The starting design is a 72-residue minibinder that lies against its target mainly through helix 3, with helix 1 supporting one edge of the interface. The target is a bacterial FMN-binding protein related to pyridoxamine 5'-phosphate oxidase. All structures and binding changes here come from computational prediction and scoring, not from experiment.

Target sequence: MGRDFDPQIVLDQPLMIHLASFSNEGPRSSPLWFLYEEERVWLFGLTGDSFVQRLKKEPRCALSVVDFGLDMGKLLHVGVRGKAILYQVCPKRLERFVGKYLGKDKAMWNEWFVKQVVRPLDVMIEVQIDSIVAKNVSFFKTGPNLSDG

Starting binder sequence: GYEDLTALELLKVILSFMQKKYEAGEWNEDSKEEVQRMFKINLKIMKREGGKATIEIKRYRAMIMTAMFAIN

Early in helix 3, binder I55, K58 and R59 gather around target P14, with K58 also forming a salt bridge to target D67. Binder A62, M63 and T66 surround target W33, while M65 meets target M16 and F69 meets target P31. Target W112 is covered by binder A67 and I71, together with Q19 and E23 from helix 1.

## Step 1: Q19I and R59S

Together, Q19I and R59S leave predicted affinity about the same. I19 lies against target W112, as the glutamine does. S59 still touches target P14 but gives up the arginine's contacts with Y101 and G103 and its hydrogen bond to the K100 backbone. Both changes may be minor, or a gain may offset a loss. The starting design remains the current lead.

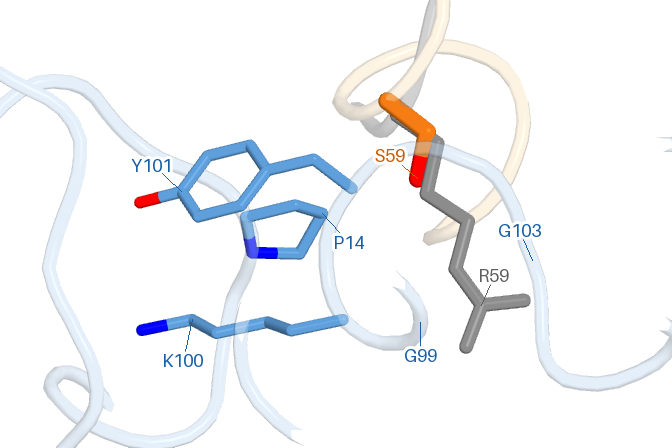
R59S near target P14, K100, Y101 and G103, with the old side chain in gray, the new one in orange and target residues in blue. Only one of the repeated predictions is pictured each time, with dashes for its possible hydrogen bonds; a bond that most other predictions lack is treated as absent in the text.

## Step 2: Q19M and A67L

The combination of Q19M and A67L is predicted to be harmless, with no clear benefit. Both hydrophobic replacements touch target W112, and M19 also reaches target N110. Binder I71 loses W112, however, so packing around the tryptophan may simply be redistributed. Neither mutation is kept.

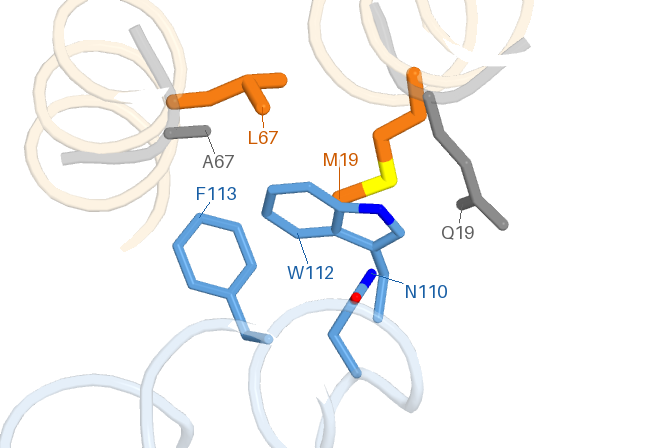
Q19M and A67L beside target N110, W112 and F113.

## Step 3: Q19I and F69L

With Q19I and F69L, predicted affinity increases greatly, and this variant becomes the current lead. I19 offers target W112 a nonpolar surface in place of an amide, while L69 only grazes target P31. Binder L15 gains contact with target F113, and binder A67 shifts from W112 to F113. Better hydrophobic packing at 19, removal of a bulky ring at 69, or both could be responsible, since neither mutation is tested alone.

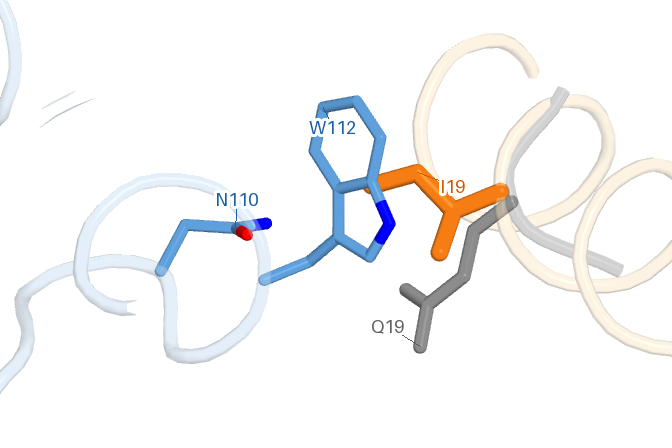
Q19I beside target N110 and W112.

## Step 4: E23G and K52S

The variant carrying E23G and K52S is inferior by the score and is set aside. Glycine at 23 removes both a hydrogen bond and packing with target W112, and it generally destabilizes helices. In the binder loop, S52 replaces the lysine's packing against target D71 with hydrogen bonding, which plausibly fails to make up for the loss in helix 1.

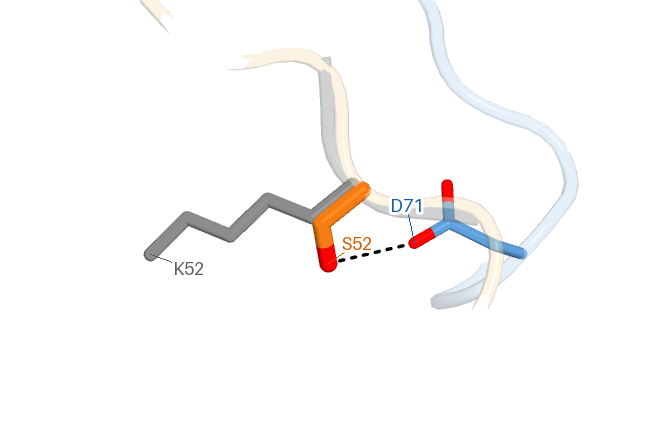
K52S next to target D71.

## Step 5: K58R and M63E

Predicted affinity is far lower with K58R and M63E, and the current lead stands. The binder can no longer be placed reliably, so its new contacts are unknown. In the lead, K58 pairs with target D67, and M63 rests among target W33, L102 and F113. A charge in that hydrophobic patch is a likely cost, although the bulkier arginine may also contribute.

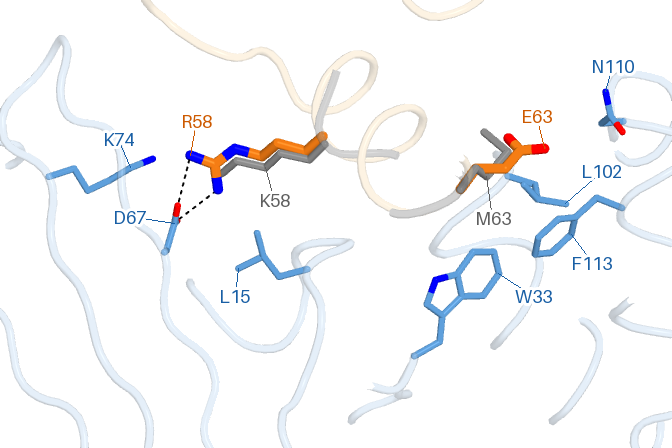
K58R and M63E with target W33, D67, K74, L102 and F113.

## Step 6: A62T

On its own, A62T is predicted to be helpful, and it joins the current lead. The alanine's backbone hydrogen bond to target W33 gives way to a bond between threonine and the backbone of target P14, while packing against target Y101 persists. Some neighboring contacts lapse, including that of binder M63 with W33. The gain suggests that a small side chain with a hydroxyl suits this spot by satisfying a target backbone group.

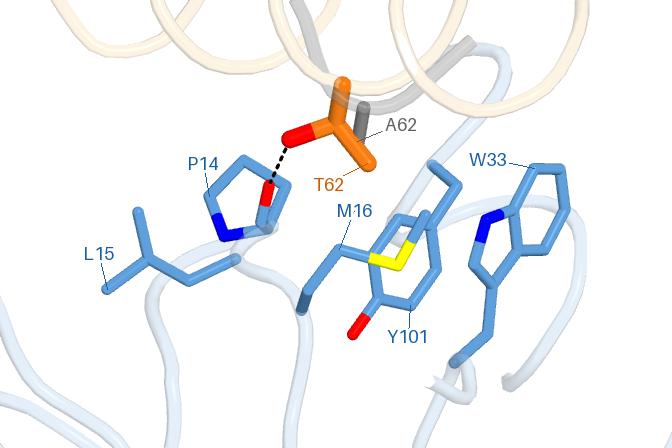
A62T among target P14, W33 and Y101.

## Step 7: M63E

When M63E is made alone, predicted affinity decreases sharply, so methionine stays. Glutamate touches the same target residues, L102 and F113, but its carboxylate would have to shed water beside nonpolar side chains that offer no compensating charge. This probably explains the loss, and shows how a contact can persist while its chemistry becomes unfavorable.

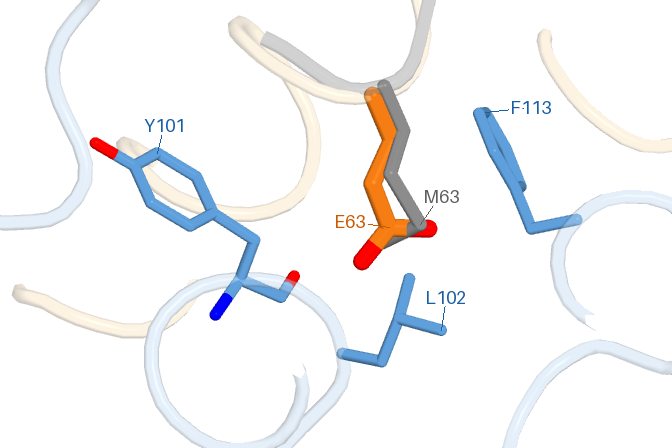
M63E beside target Y101, L102 and F113.

## Step 8: R59W

R59W is predicted to be very harmful and is not retained. Tryptophan keeps contact with target P14 and Y101, loses G103, and hydrogen bonds to the backbone of Y101 instead of K100. Binder M63 also moves from target L102 to Y101. The rigid ring may fit this edge less well than a flexible arginine and disturb the packing next to it.

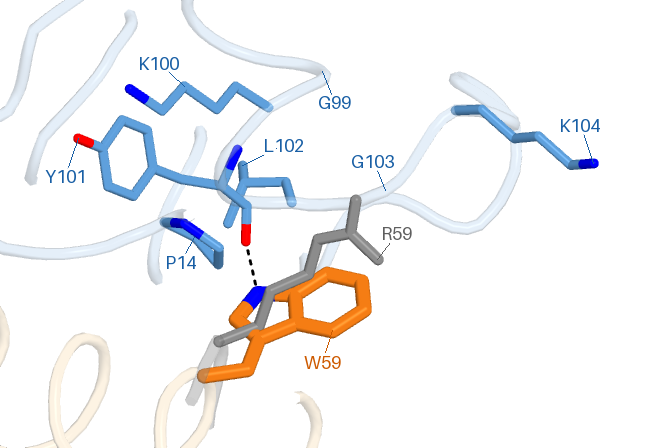
R59W near target P14, K100, Y101, L102 and G103.

## Step 9: K58H

Predicted affinity is lower after K58H, so the lead keeps its lysine. Histidine lies against target P14 and L15 but makes neither the salt bridge to D67 nor the hydrogen bond to Q13. The long, charged lysine appears to earn its place through these polar links, despite the like charge of target K74 nearby.

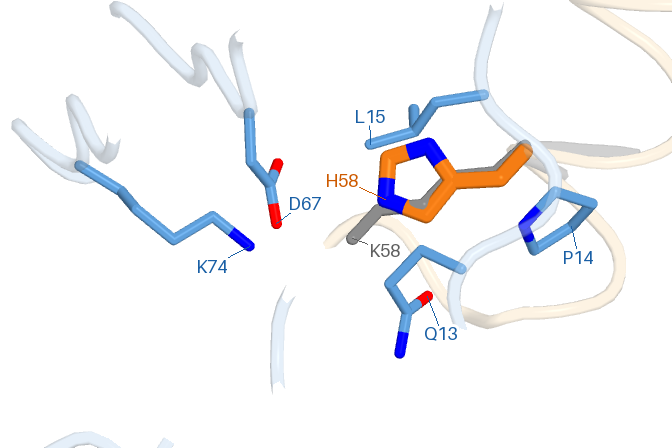
K58H with target Q13, P14, L15, D67 and K74.

## Step 10: L15F and I19V

Pairing L15F with I19V in binder helix 1 gives a design that is far inferior by the score. F15 keeps target F113 and adds N110, and the shorter V19 still touches target W112, but binder E23 loses its hydrogen bond to W112. Adding bulk at one position while trimming the next turn may change how the helix sits. Both mutations are dropped.

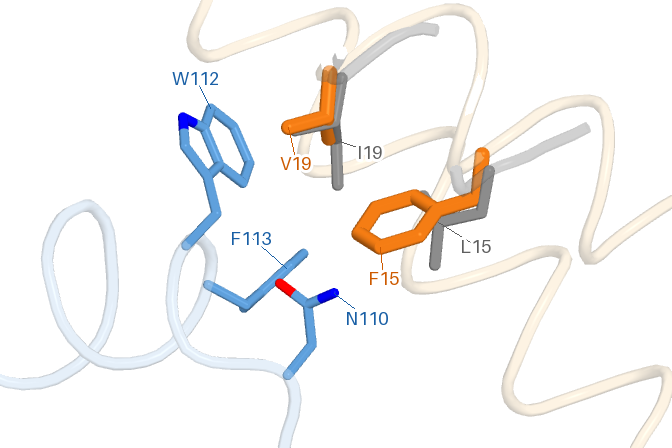
L15F and I19V beside target N110, W112 and F113.

## Step 11: G51N and T62M

G51N and T62M together lower predicted affinity substantially and are not carried forward. N51 makes fuller contact with target D71 than glycine does. M62 spreads across target L15, M16, W33 and Y101, but the hydrogen bond to P14 disappears and binder M65 loses target M16. Crowding at 62 is a plausible cause, though this pair does not isolate it.

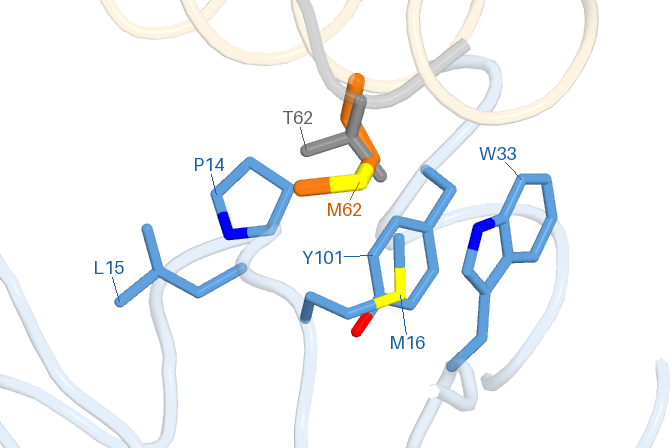
T62M among target P14, L15, M16, W33 and Y101.

## Step 12: M65E and A67M

Predicted affinity is higher with M65E and A67M, and both enter the current lead. M67 settles against target W112, which alanine only brushes, and E65 maintains the contact with target M16. Elsewhere, binder K52, K58 and T62 gain contact with target D71, L15 and W33, respectively. Fuller coverage of W112 could explain the improvement, but the glutamate may share the credit.

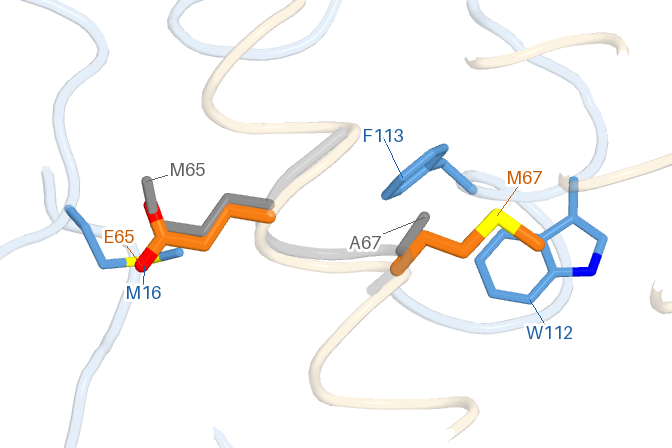
A67M and M65E with target M16, W112 and F113.

## Step 13: I19A and R59K

The double mutation I19A and R59K is predicted to be harmful, leaving the lead unchanged. A19 still touches target W112 but offers less hydrophobic surface, and binder Y22 loses that ring. K59 preserves the positive charge yet contacts only target P14, much like serine in step 1. The cost could lie at either site.

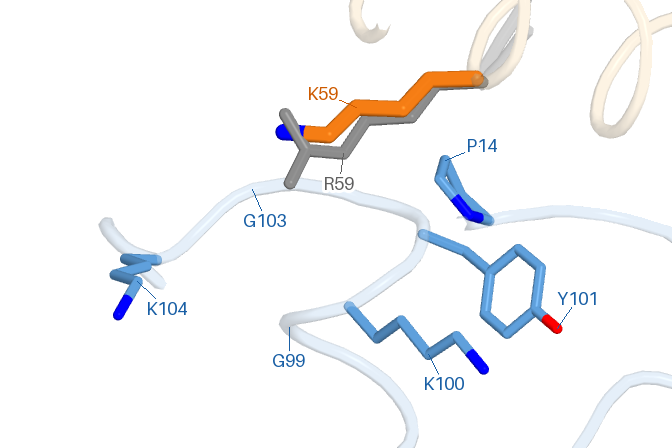
R59K near target P14, K100, Y101 and G103.

## Step 14: T66I

Predicted affinity decreases with T66I, and threonine is retained. Isoleucine keeps target W33 and F113 and adds M16 and V117, but it cannot reproduce the hydrogen bond to W33. Binder T62 now bonds to W33 and releases the backbone of target P14. The two threonines' original hydrogen bonds seem to be worth more than the extra hydrophobic contact.

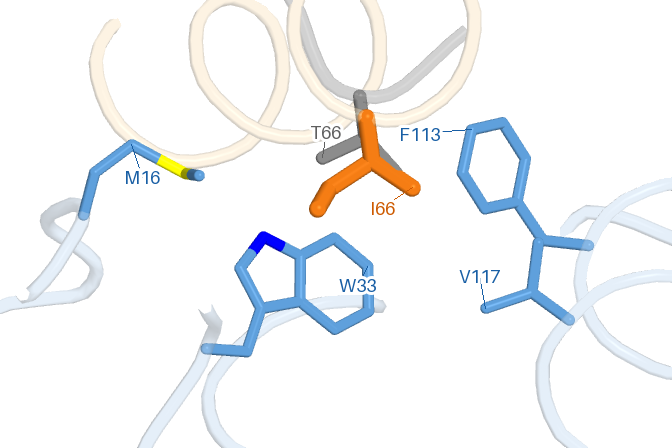
T66I among target M16, W33, F113 and V117.

## Step 15: I19Q and T62I

With I19Q and T62I, the design is far inferior by the score, and neither change is adopted. The restored Q19 touches target W112, but binder Y22 and E23 both lose their hold on it. I62 contacts target P14, L15, M16, W33 and Y101 while lacking the hydroxyl that bonds to the P14 backbone. Both parts of the interface may therefore be weakened.

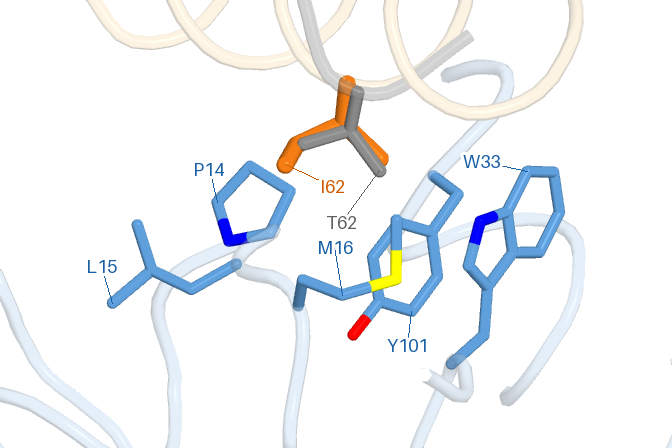
T62I among target P14, L15, M16, W33 and Y101.

## Step 16: A53I and I55E

A53I and I55E are predicted to be harmless but bring no advantage, so the lead stays as it is. I53 only skims target G69 and D71, and E55 lies against target P14 as isoleucine does. Tolerance of added bulk at one position and charge at the other suggests that both sit at the solvent-exposed rim.

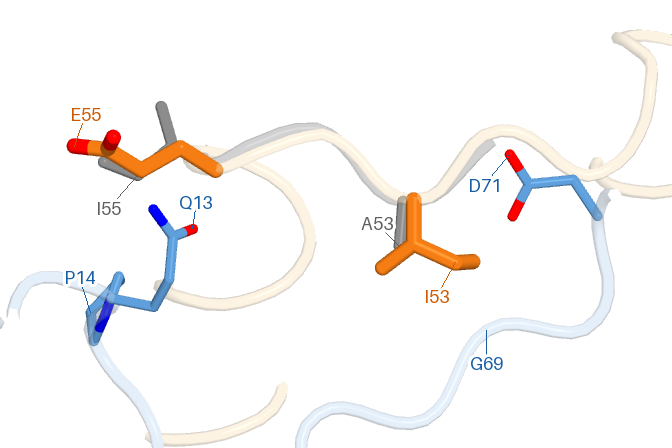
I55E and A53I near target Q13, P14, G69 and D71.

## Step 17: Y22I and G51N

Predicted affinity is essentially unchanged by Y22I and G51N, and neither is kept. I22 lacks the tyrosine's contact with target W112, and binder E23 loses its hydrogen bond there, while N51 fits more closely against target L70 and D71. These effects may be small or may cancel.

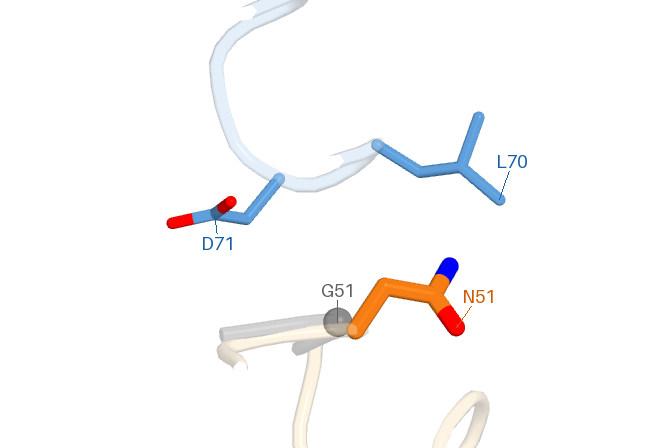
G51N beside target L70 and D71.

## Step 18: G51N and T62W

Combining G51N with T62W is predicted to be very harmful, and the current lead is retained. No reliable binding arrangement emerges, so contacts cannot explain the result. Because G51N is tolerated in step 17, the likelier cause is tryptophan, which may be too large for the space threonine occupies between target P14, W33 and Y101.

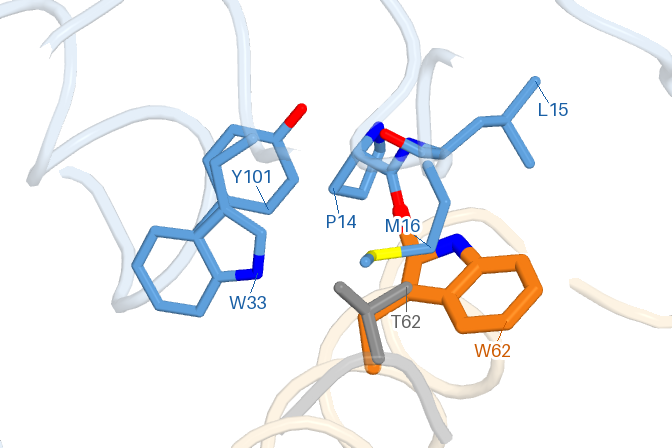
T62W with target P14, L15, M16, W33 and Y101.

## The best design and what the target favors

The best design is the lead from step 12, which carries Q19I, A62T, M65E, A67M and F69L. Its predicted affinity is far higher than that of the starting design, and its interface is modelled with confidence.

Final binder sequence: GYEDLTALELLKVILSFMIKKYEAGEWNEDSKEEVQRMFKINLKIMKREGGKATIEIKRYRTMIETMMLAIN

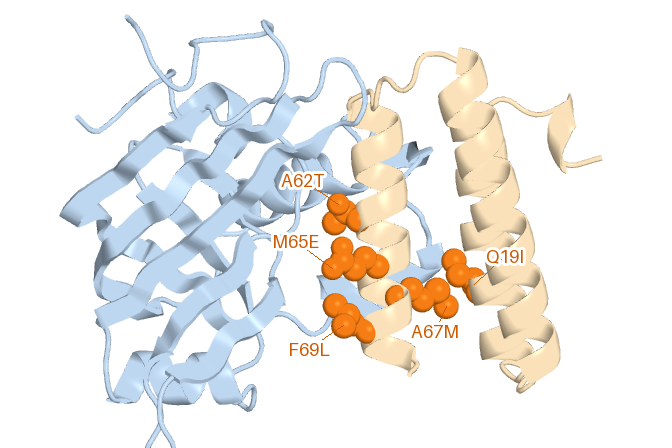
The final complex, with the target in pale blue, the binder in pale orange and side chains that differ from the start as orange spheres.

The predictions favor a helix with small hydroxyl-bearing residues at its center: T62 bonding to the backbone of target P14, and T66 bonding to target W33. Beside them, they favor methionine at 63 against target L102 and F113, lysine at 58 reaching target D67 and Q13, and arginine at 59 reaching the K100 backbone, although serine at 59 is tolerated alongside Q19I. Target W112 is best covered by hydrophobic I19 and M67, with support from E23, while binder L15 meets target F113. The preferences for I19, E65, M67 and L69 rest on paired mutations, and positions 22, 51, 53 and 55 appear more permissive.

The predictions disfavor a negative charge at 63, tryptophan at 59, and the loss of polar links at 58 or 66. Every variant with a residue larger than threonine at 62 fares much worse, and those that shrink I19 or strip the side chain from 23 also fall behind, though each carries a second mutation. Across this site, matching side-chain size and hydrogen bonding is predicted to matter more than touching additional target residues.